# A Nanobody Against Ribosomal Protein uL23

The target was uL23, a protein of the large ribosomal subunit, from Saganbacteria. The sequence used may represent a single domain.

Target sequence: MDLGHVIIEQLVTEKAMTDRALGRYVFKVNLGAPKILIKQAVEKFFKVKVKDVNTTFMRPKLRTTGRSIGRTSRWKKAYVTLQPGQKIQELEA

Starting nanobody, 122 residues: QVQLQESGGGLVQAGGSLRLSCAASGTTSRIKLMGWYRQAPGKEREFVATILRLGTTDYADSVKGRFTISRDNAKNTVYLQMNSLKPEDTAVYYCAVSDRYNFGPHMDGAYWGQGTQVTVSS

Computed backbone of the complex, before any changes:
Amino acid sequence: MDLGHVIIEQLVTEKAMTDRALGRYVFKVNLGAPKILIKQAVEKFFKVKVKDVNTTFMRPKLRTTGRSIGRTSRWKKAYVTLQPGQKIQELEA
Amino acid sequence: QVQLQESGGGLVQAGGSLRLSCAASGTTSRIKLMGWYRQAPGKEREFVATILRLGTTDYADSVKGRFTISRDNAKNTVYLQMNSLKPEDTAVYYCAVSDRYNFGPHMDGAYWGQGTQVTVSS
């Protein structure tokens, strides 16, 4: 998998804003992307050093009235924690 | 709508230099990523360089150390300074901009310029 296809978008929520103060950034990433490729992509494209990556499979958020399992393709959420003193200024706007 | 105007291409001898420019106009406030791609005859378009709004850059290995990307946010213009040019650099160079962080080799959903020809003679 090409590193350029790993990151789909940044997620911005109230929780994500709190996490940024702790050096943690939240992304939607390619379902097939393992943690090592997510780390490499973030380090390459944002020129930072990553401490840790945690991922969770998520169901589509287009349905807000209830939870449905197995209806459509899942997506992967990544929590990327940077090394101490690191910050992605491009995403802080 | 974003419109792009490339300039600066031309014919140059190997070892020479060219500077490409690309001015973006229209609804430019959401542009996050600007870049240059190139396509040689009979080949797929390939990534050359990208730059983020605050100046973070990435380069293809084949141009690293020879090409420098920069941008002027006040003019919504991206530049590519190409030094130590080689015949292998001959291609149509395309400016691209995106309102997303899509770093792939094709910058899906980007706005593209019409291209400017760069020809490097041996």

The site on the target comprised helix residues Gly4, Lys44, Phe45, Phe46, Gln89, Glu90 and Leu91, strand residues Ile8, Glu9, Gln10 and Phe27, and loop residues Ile7 and Lys47. Both chains are numbered sequentially, without an antibody numbering scheme. All structures and binding effects were computed rather than measured, and may be mistaken.

Initially, the nanobody's CDR2 loop hydrogen-bonded to target Glu90 through the backbone of residues 53 to 56, while its Asp58 formed a salt bridge with target Lys44. In CDR3, Tyr101 and Phe103 lay against the target's phenylalanines. Each mutant was made from the baseline, the best nanobody so far, and its changes were kept only if it did better.

## Tyr53, Gln58, Glu103 and Ile104

Tyrosine in place of Arg53, glutamine in place of Asp58, glutamate in place of Phe103 and isoleucine in place of Gly104 seemed to leave predicted affinity far lower. No reliable complex emerged. The mutant gave up the salt bridge to target Lys44 and put a charge where a ring had covered target Phe45 and Phe46, both plausible costs.

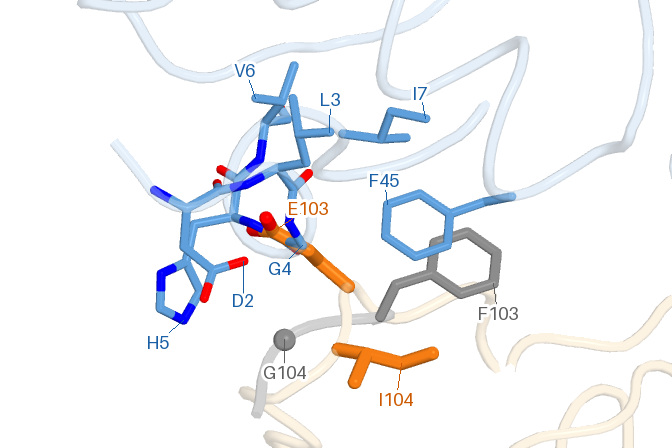
Glu103 and Ile104 overlaid on the earlier pose near target Gly4 and Phe45, with old side chains gray, new ones orange and the target blue. In every panel, a dashed line is a polar contact in that particular model; only those that persist from model to model count as bonds in the text.

## Tyr53, Ser54, Asn58 and Ser103

With tyrosine in place of Arg53, serine in place of Leu54 and of Phe103, and asparagine in place of Asp58, binding was expected to weaken sharply. The docking was uncertain. Small, polar serines probably could not replace the packing of Leu54 on target Gln89 and Glu90, or of Phe103 on the phenylalanines.

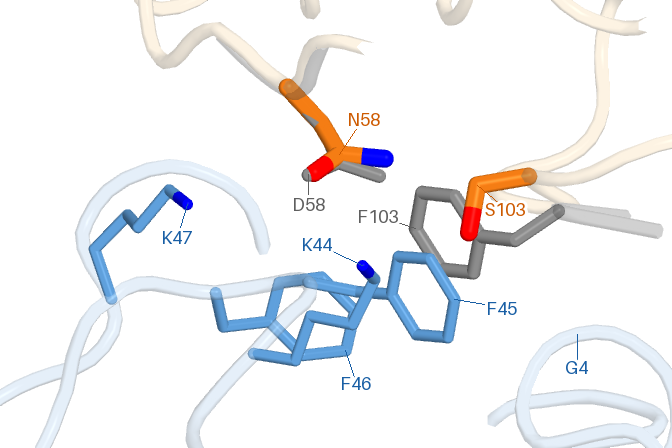
Ser103 and Asn58 overlaid on the earlier pose near target Lys44, Phe45 and Phe46.

## Met53, Val101 and Trp103

The mutant with methionine in place of Arg53, valine in place of Tyr101 and tryptophan in place of Phe103 fell far below the baseline in predicted binding. It found no dependable orientation. Tyr101 had touched target Phe46 and Leu91 and hydrogen-bonded to the Glu90 backbone. Valine may have been too short, or tryptophan too bulky.

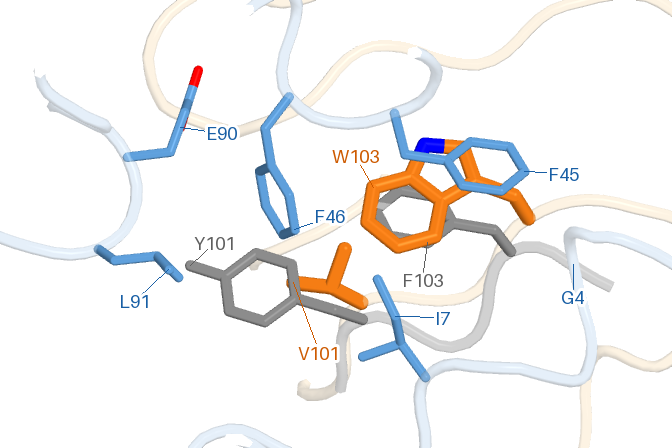
Trp103 and Val101 overlaid on the earlier pose near target Phe45, Phe46 and Leu91.

## Lys55, Arg101 and Val103

Lysine in place of Gly55, arginine in place of Tyr101 and valine in place of Phe103 appeared to cut modelled affinity severely, leaving the complex unresolved. Two rings that had faced target Phe46 were gone. Glycine, which tolerates unusual backbone angles, may also have shaped the CDR2 turn around target Glu90.

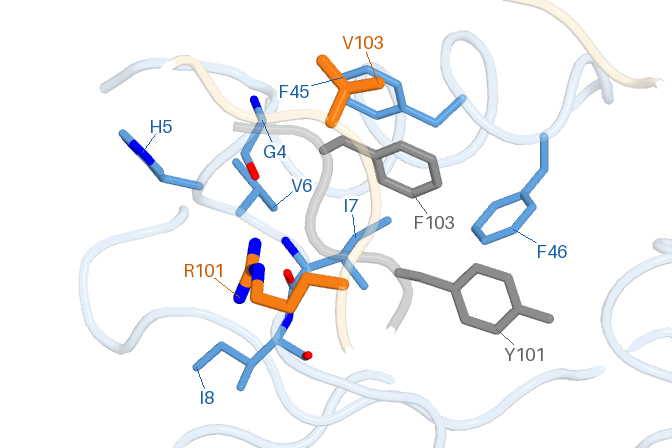
Arg101 and Val103 overlaid on the earlier pose near target Ile7, Phe45 and Phe46.

## Tyr54, Leu56 and Ser103

When tyrosine stood in place of Leu54, leucine in place of Thr56 and serine in place of Phe103, binding was predicted to weaken greatly. No credible pose remained. Leucine lacked the hydroxyl that Thr56 had offered target Glu90, though either companion change could also have been responsible.

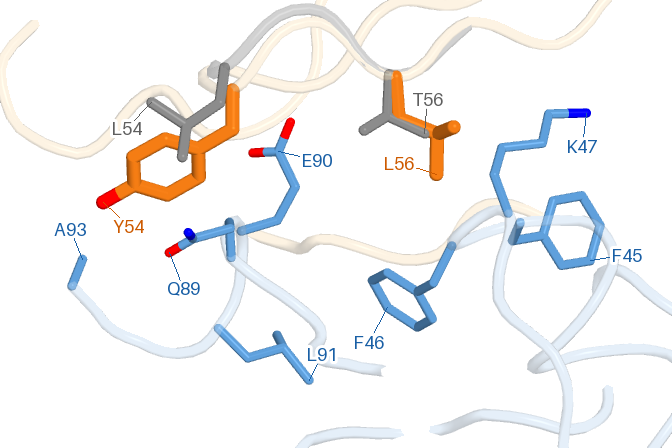
Tyr54 and Leu56 overlaid on the earlier pose near target Phe46, Gln89 and Glu90.

## Ala57, Asn58 and Arg107

The mutant with alanine in place of Thr57, asparagine in place of Asp58 and arginine in place of Met107 outperformed the baseline in predicted binding, and replaced it.

Position 58 lost its salt bridge to target Lys44 but kept its packing on Phe45, and gained hydrogen bonds to the Phe45 backbone and to Lys47. An amide can donate to a backbone carbonyl, which a charged aspartate cannot. Position 57 still only grazed target Lys47, and 107 made no lasting contact. Asn58 was thus a plausible contributor, although it had not rescued the second mutant and was never tested alone.

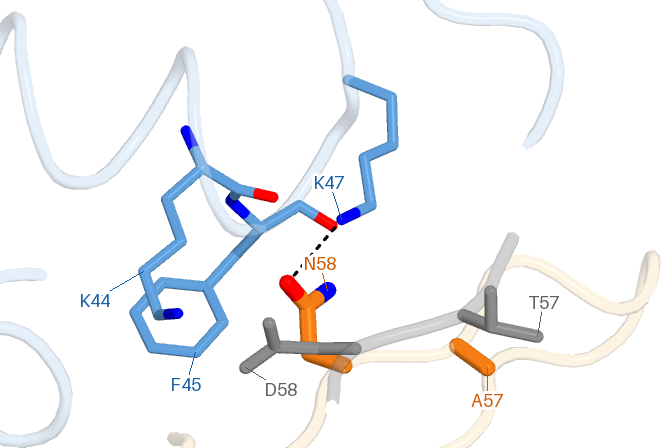
Asn58 and Ala57 beside target Lys44, Phe45 and Lys47.

## Tyr53, Arg55 and Ser56

Tyrosine in place of Arg53, arginine in place of Gly55 and serine in place of Thr56 seemed to leave computed affinity much lower. The nanobody could not be placed reliably. All three positions had bonded to target Glu90 through their backbone, so the new side chains may have disturbed the loop's shape.

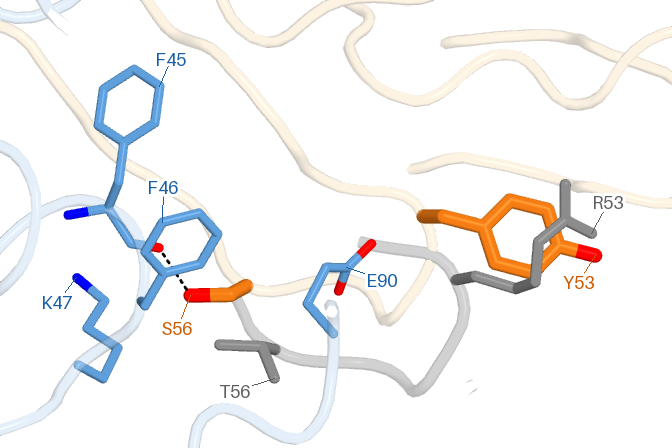
Ser56 and Tyr53 near target Phe46, Lys47 and Glu90.

## Gln53, Phe101, Asp102 and Ala104

With glutamine in place of Arg53, phenylalanine in place of Tyr101, aspartate in place of Asn102 and alanine in place of Gly104, binding was expected to strengthen. This mutant became the baseline.

Tyr101 had packed on target Gln10, Phe46 and Leu91. Phe101 lost the hydrogen bond to the Glu90 backbone, but extended that packing to Ile7, Ile8, Glu9 and Phe45 and made a backbone-to-backbone bond with Ile8. Without a hydroxyl to satisfy, the ring may have settled better among the nonpolar side chains, though four changes shared the result.

Gln53 kept the backbone bond to target Glu90, Asp102 still touched Ile8, and Ala104 lost the bond to Gly4. The nanobody's Leu33 and Leu52 now reached target Phe45, while Asn58 stopped packing there and Phe103 left both phenylalanines.

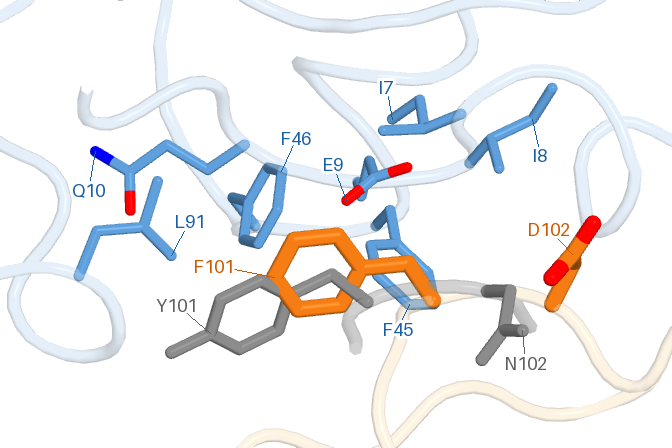
Phe101 and Asp102 beside target Ile7, Ile8, Phe45, Phe46 and Leu91.

## Asp54, Tyr100 and Asn101

The mutant with aspartate in place of Leu54, tyrosine in place of Arg100 and asparagine in place of Phe101 badly underperformed the baseline in predicted binding. Its pose was indeterminate. It removed the central ring and Arg100's salt bridge to target Glu9, and risked repulsion between Asp54 and target Glu90.

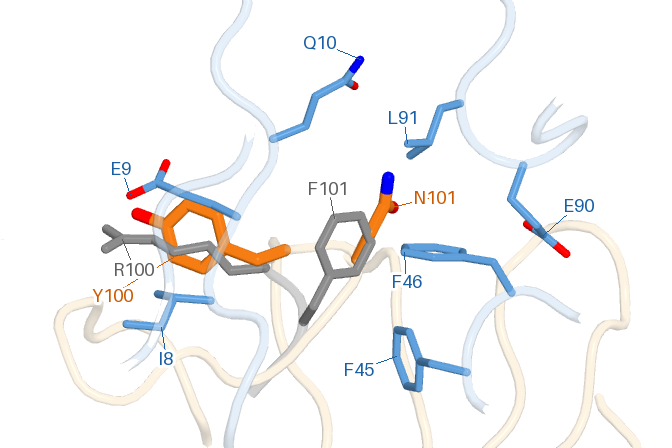
Asn101 and Tyr100 overlaid on the earlier pose near target Ile8, Glu9 and Phe46.

## Ser54, Thr57 and Asp58

Serine in place of Leu54, threonine in place of Ala57 and aspartate in place of Asn58 appeared to lower modelled affinity steeply, with no convincing complex. Ala57 had bonded through its backbone to target Lys47, and Asn58 to Lys47 and the backbone of Lys44 and Phe45. Restoring two original residues may have undone these bonds, while serine shortened the side chain facing target Gln89.

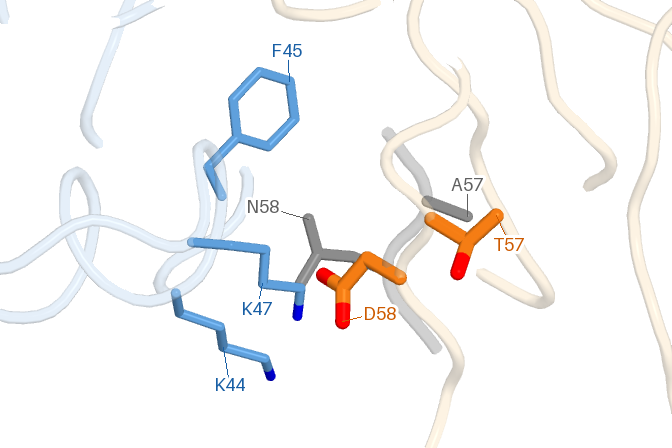
Asp58 and Thr57 near target Lys44, Phe45 and Lys47.

## Ser50, Tyr99 and Pro108

When serine stood in place of Thr50, tyrosine in place of Asp99 and proline in place of Asp108, binding was predicted to strengthen. All three changes were carried forward.

The contacts did not explain the gain. Position 50 only brushed target Phe45 before and after, and neither 99 nor 108 touched the target consistently. Arg107 gained packing on target Ile8, while Asp102 lost it, Arg100 stopped packing on Glu9, and Asn58 lost its bond to the Lys44 backbone. An indirect effect on CDR3 shape was possible, since proline restricts the backbone.

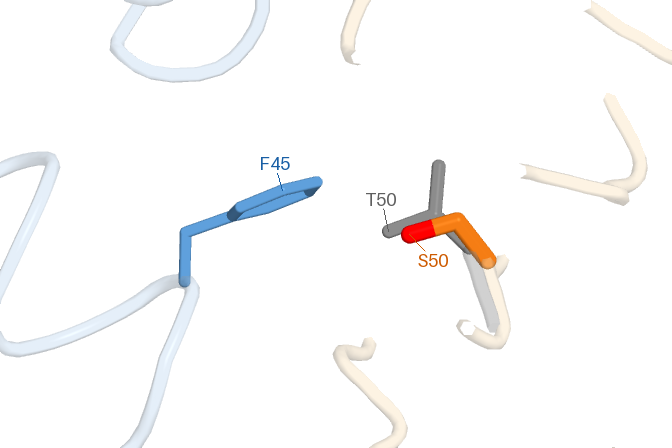
Ser50 beside target Phe45.

## Met50, Thr53 and His54

The mutant with methionine in place of Ser50, threonine in place of Gln53 and histidine in place of Leu54 trailed the baseline widely in computed binding. No trustworthy arrangement emerged. Methionine may have crowded target Phe45, or histidine may have fitted Gln89 and Glu90 less well than leucine.

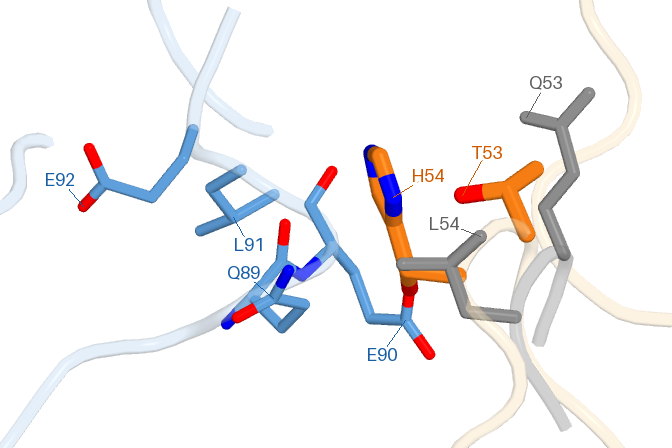
His54 and Thr53 near target Gln89 and Glu90.

## Phe52, Ala55, Arg58 and Tyr101

Phenylalanine in place of Leu52, alanine in place of Gly55, arginine in place of Asn58 and tyrosine in place of Phe101 seemed to leave predicted affinity far lower. The docking was again unclear. A ring at 52 may have overfilled leucine's space against target Phe45 and Phe46, and arginine brought positive charge toward target Lys47. Tyr101 had been compatible with a pose earlier.

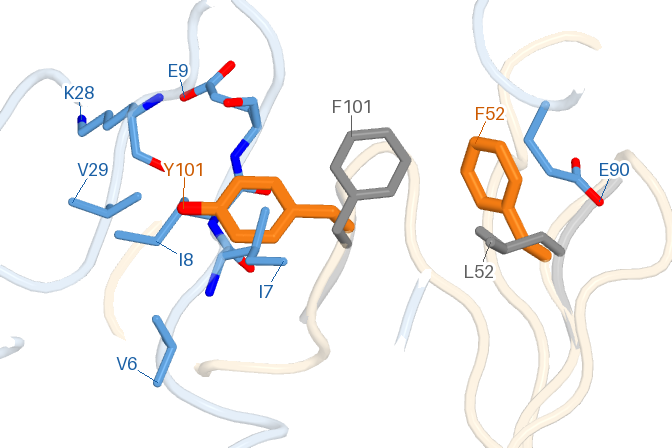
Tyr101 and Phe52 overlaid on the earlier pose near target Ile7, Ile8 and Glu90.

## Ser56, Leu57 and Phe59

With serine in place of Thr56, leucine in place of Ala57 and phenylalanine in place of Tyr59, binding was expected to weaken drastically. No pose was well supported. Thr56 had packed on target Phe46, Lys47 and Glu90, so its methyl group may have mattered. Leucine might also have disturbed the backbone bond to Lys47, whereas Tyr59 had scarcely reached target Lys44.

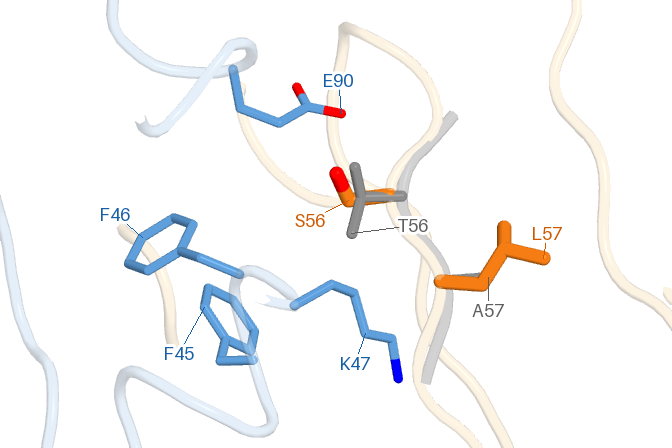
Ser56 and Leu57 overlaid on the earlier pose near target Phe46, Lys47 and Glu90.

## Ser55, Pro101 and Val102

The mutant with serine in place of Gly55, proline in place of Phe101 and valine in place of Asp102 fell well short of the baseline in predicted binding, by a large margin.

Ser55 kept the backbone bond to target Glu90. Pro101, however, touched only Leu91 and lost the bond to Ile8, consistent with proline having neither an aromatic ring nor a backbone NH. Val102 packed on target Ile7 and Phe46, and Arg100 traded Ile8 packing for a salt bridge with Glu9, apparently without compensating. On target Phe45, Asn58 gained packing while Leu33 and Leu52 lost it, and nanobody Lys64 approached the like-charged target Lys44.

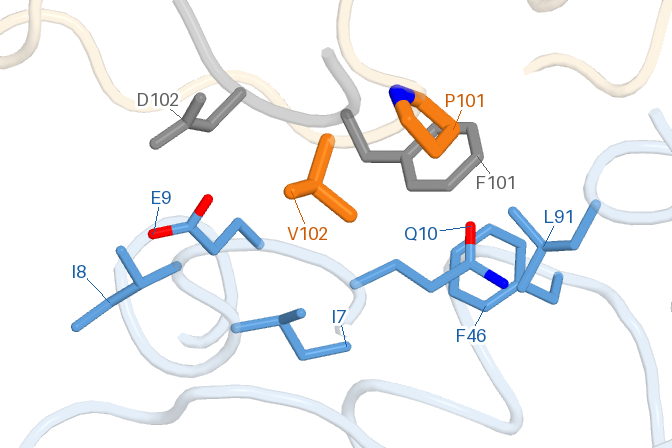
Pro101 and Val102 near target Ile7, Phe46 and Leu91, with the old binder overlaid on the new pose.

## Arg53, Asp99, Pro104 and Asn107

Arginine in place of Gln53, aspartate in place of Tyr99, proline in place of Ala104 and asparagine in place of Arg107 appeared to reduce modelled affinity greatly. Position 53 kept its backbone bond to target Glu90, and 99 and 104 still had no stable contact. Position 107 lost its packing on target Ile8, while Arg100 regained packing on Glu9. These small shifts did not account for so large a drop.

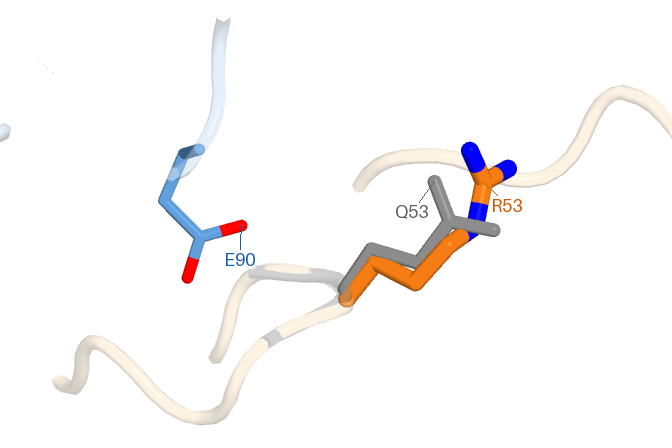
Arg53 beside target Glu90.

## What the target wants

The best design was the mutant that introduced Ser50, Tyr99 and Pro108, also carrying Gln53, Ala57, Asn58, Phe101, Asp102, Ala104 and Arg107. It was predicted to bind far better than the starting nanobody, through a confidently modelled interface.

Final sequence: QVQLQESGGGLVQAGGSLRLSCAASGTTSRIKLMGWYRQAPGKEREFVASILQLGTANYADSVKGRFTISRDNAKNTVYLQMNSLKPEDTAVYYCAVSYRFDFAPHRPGAYWGQGTQVTVSS

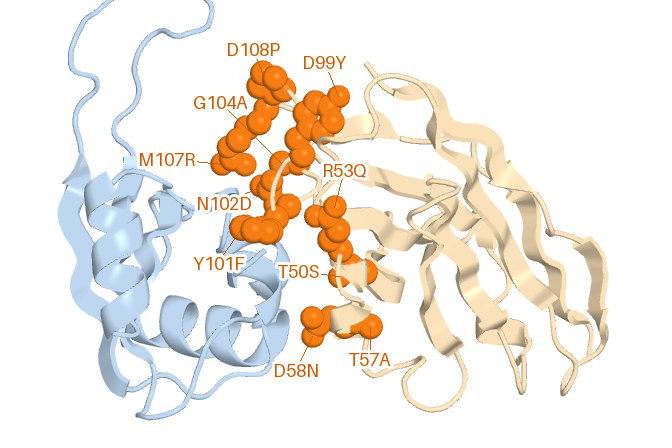
The final complex, with the target pale blue, the nanobody pale orange and side chains differing from the start as orange spheres.

The predictions favored a hydrophobic center flanked by hydrogen bonds, although changes always came in groups, so individual preferences remained inferences. At the center, nanobody Phe101 lay against target residues 7 to 10, Phe45, Phe46 and Leu91, and bonded to the Ile8 backbone. Leu33 and Leu52 covered target Phe45, while Arg100 and Arg107 packed on Ile8.

In CDR2, the predictions favored a backbone wrapped around target Glu90, with leucine at 54, glycine at 55 and threonine at 56. Beyond it, they favored a small residue at 57 and asparagine at 58, bonding to target Lys47 and, for asparagine, the Phe45 backbone. They argued against replacing residues 54 to 56, adding bulk at 50, 52 or 57, and giving up the aromatic ring at 101.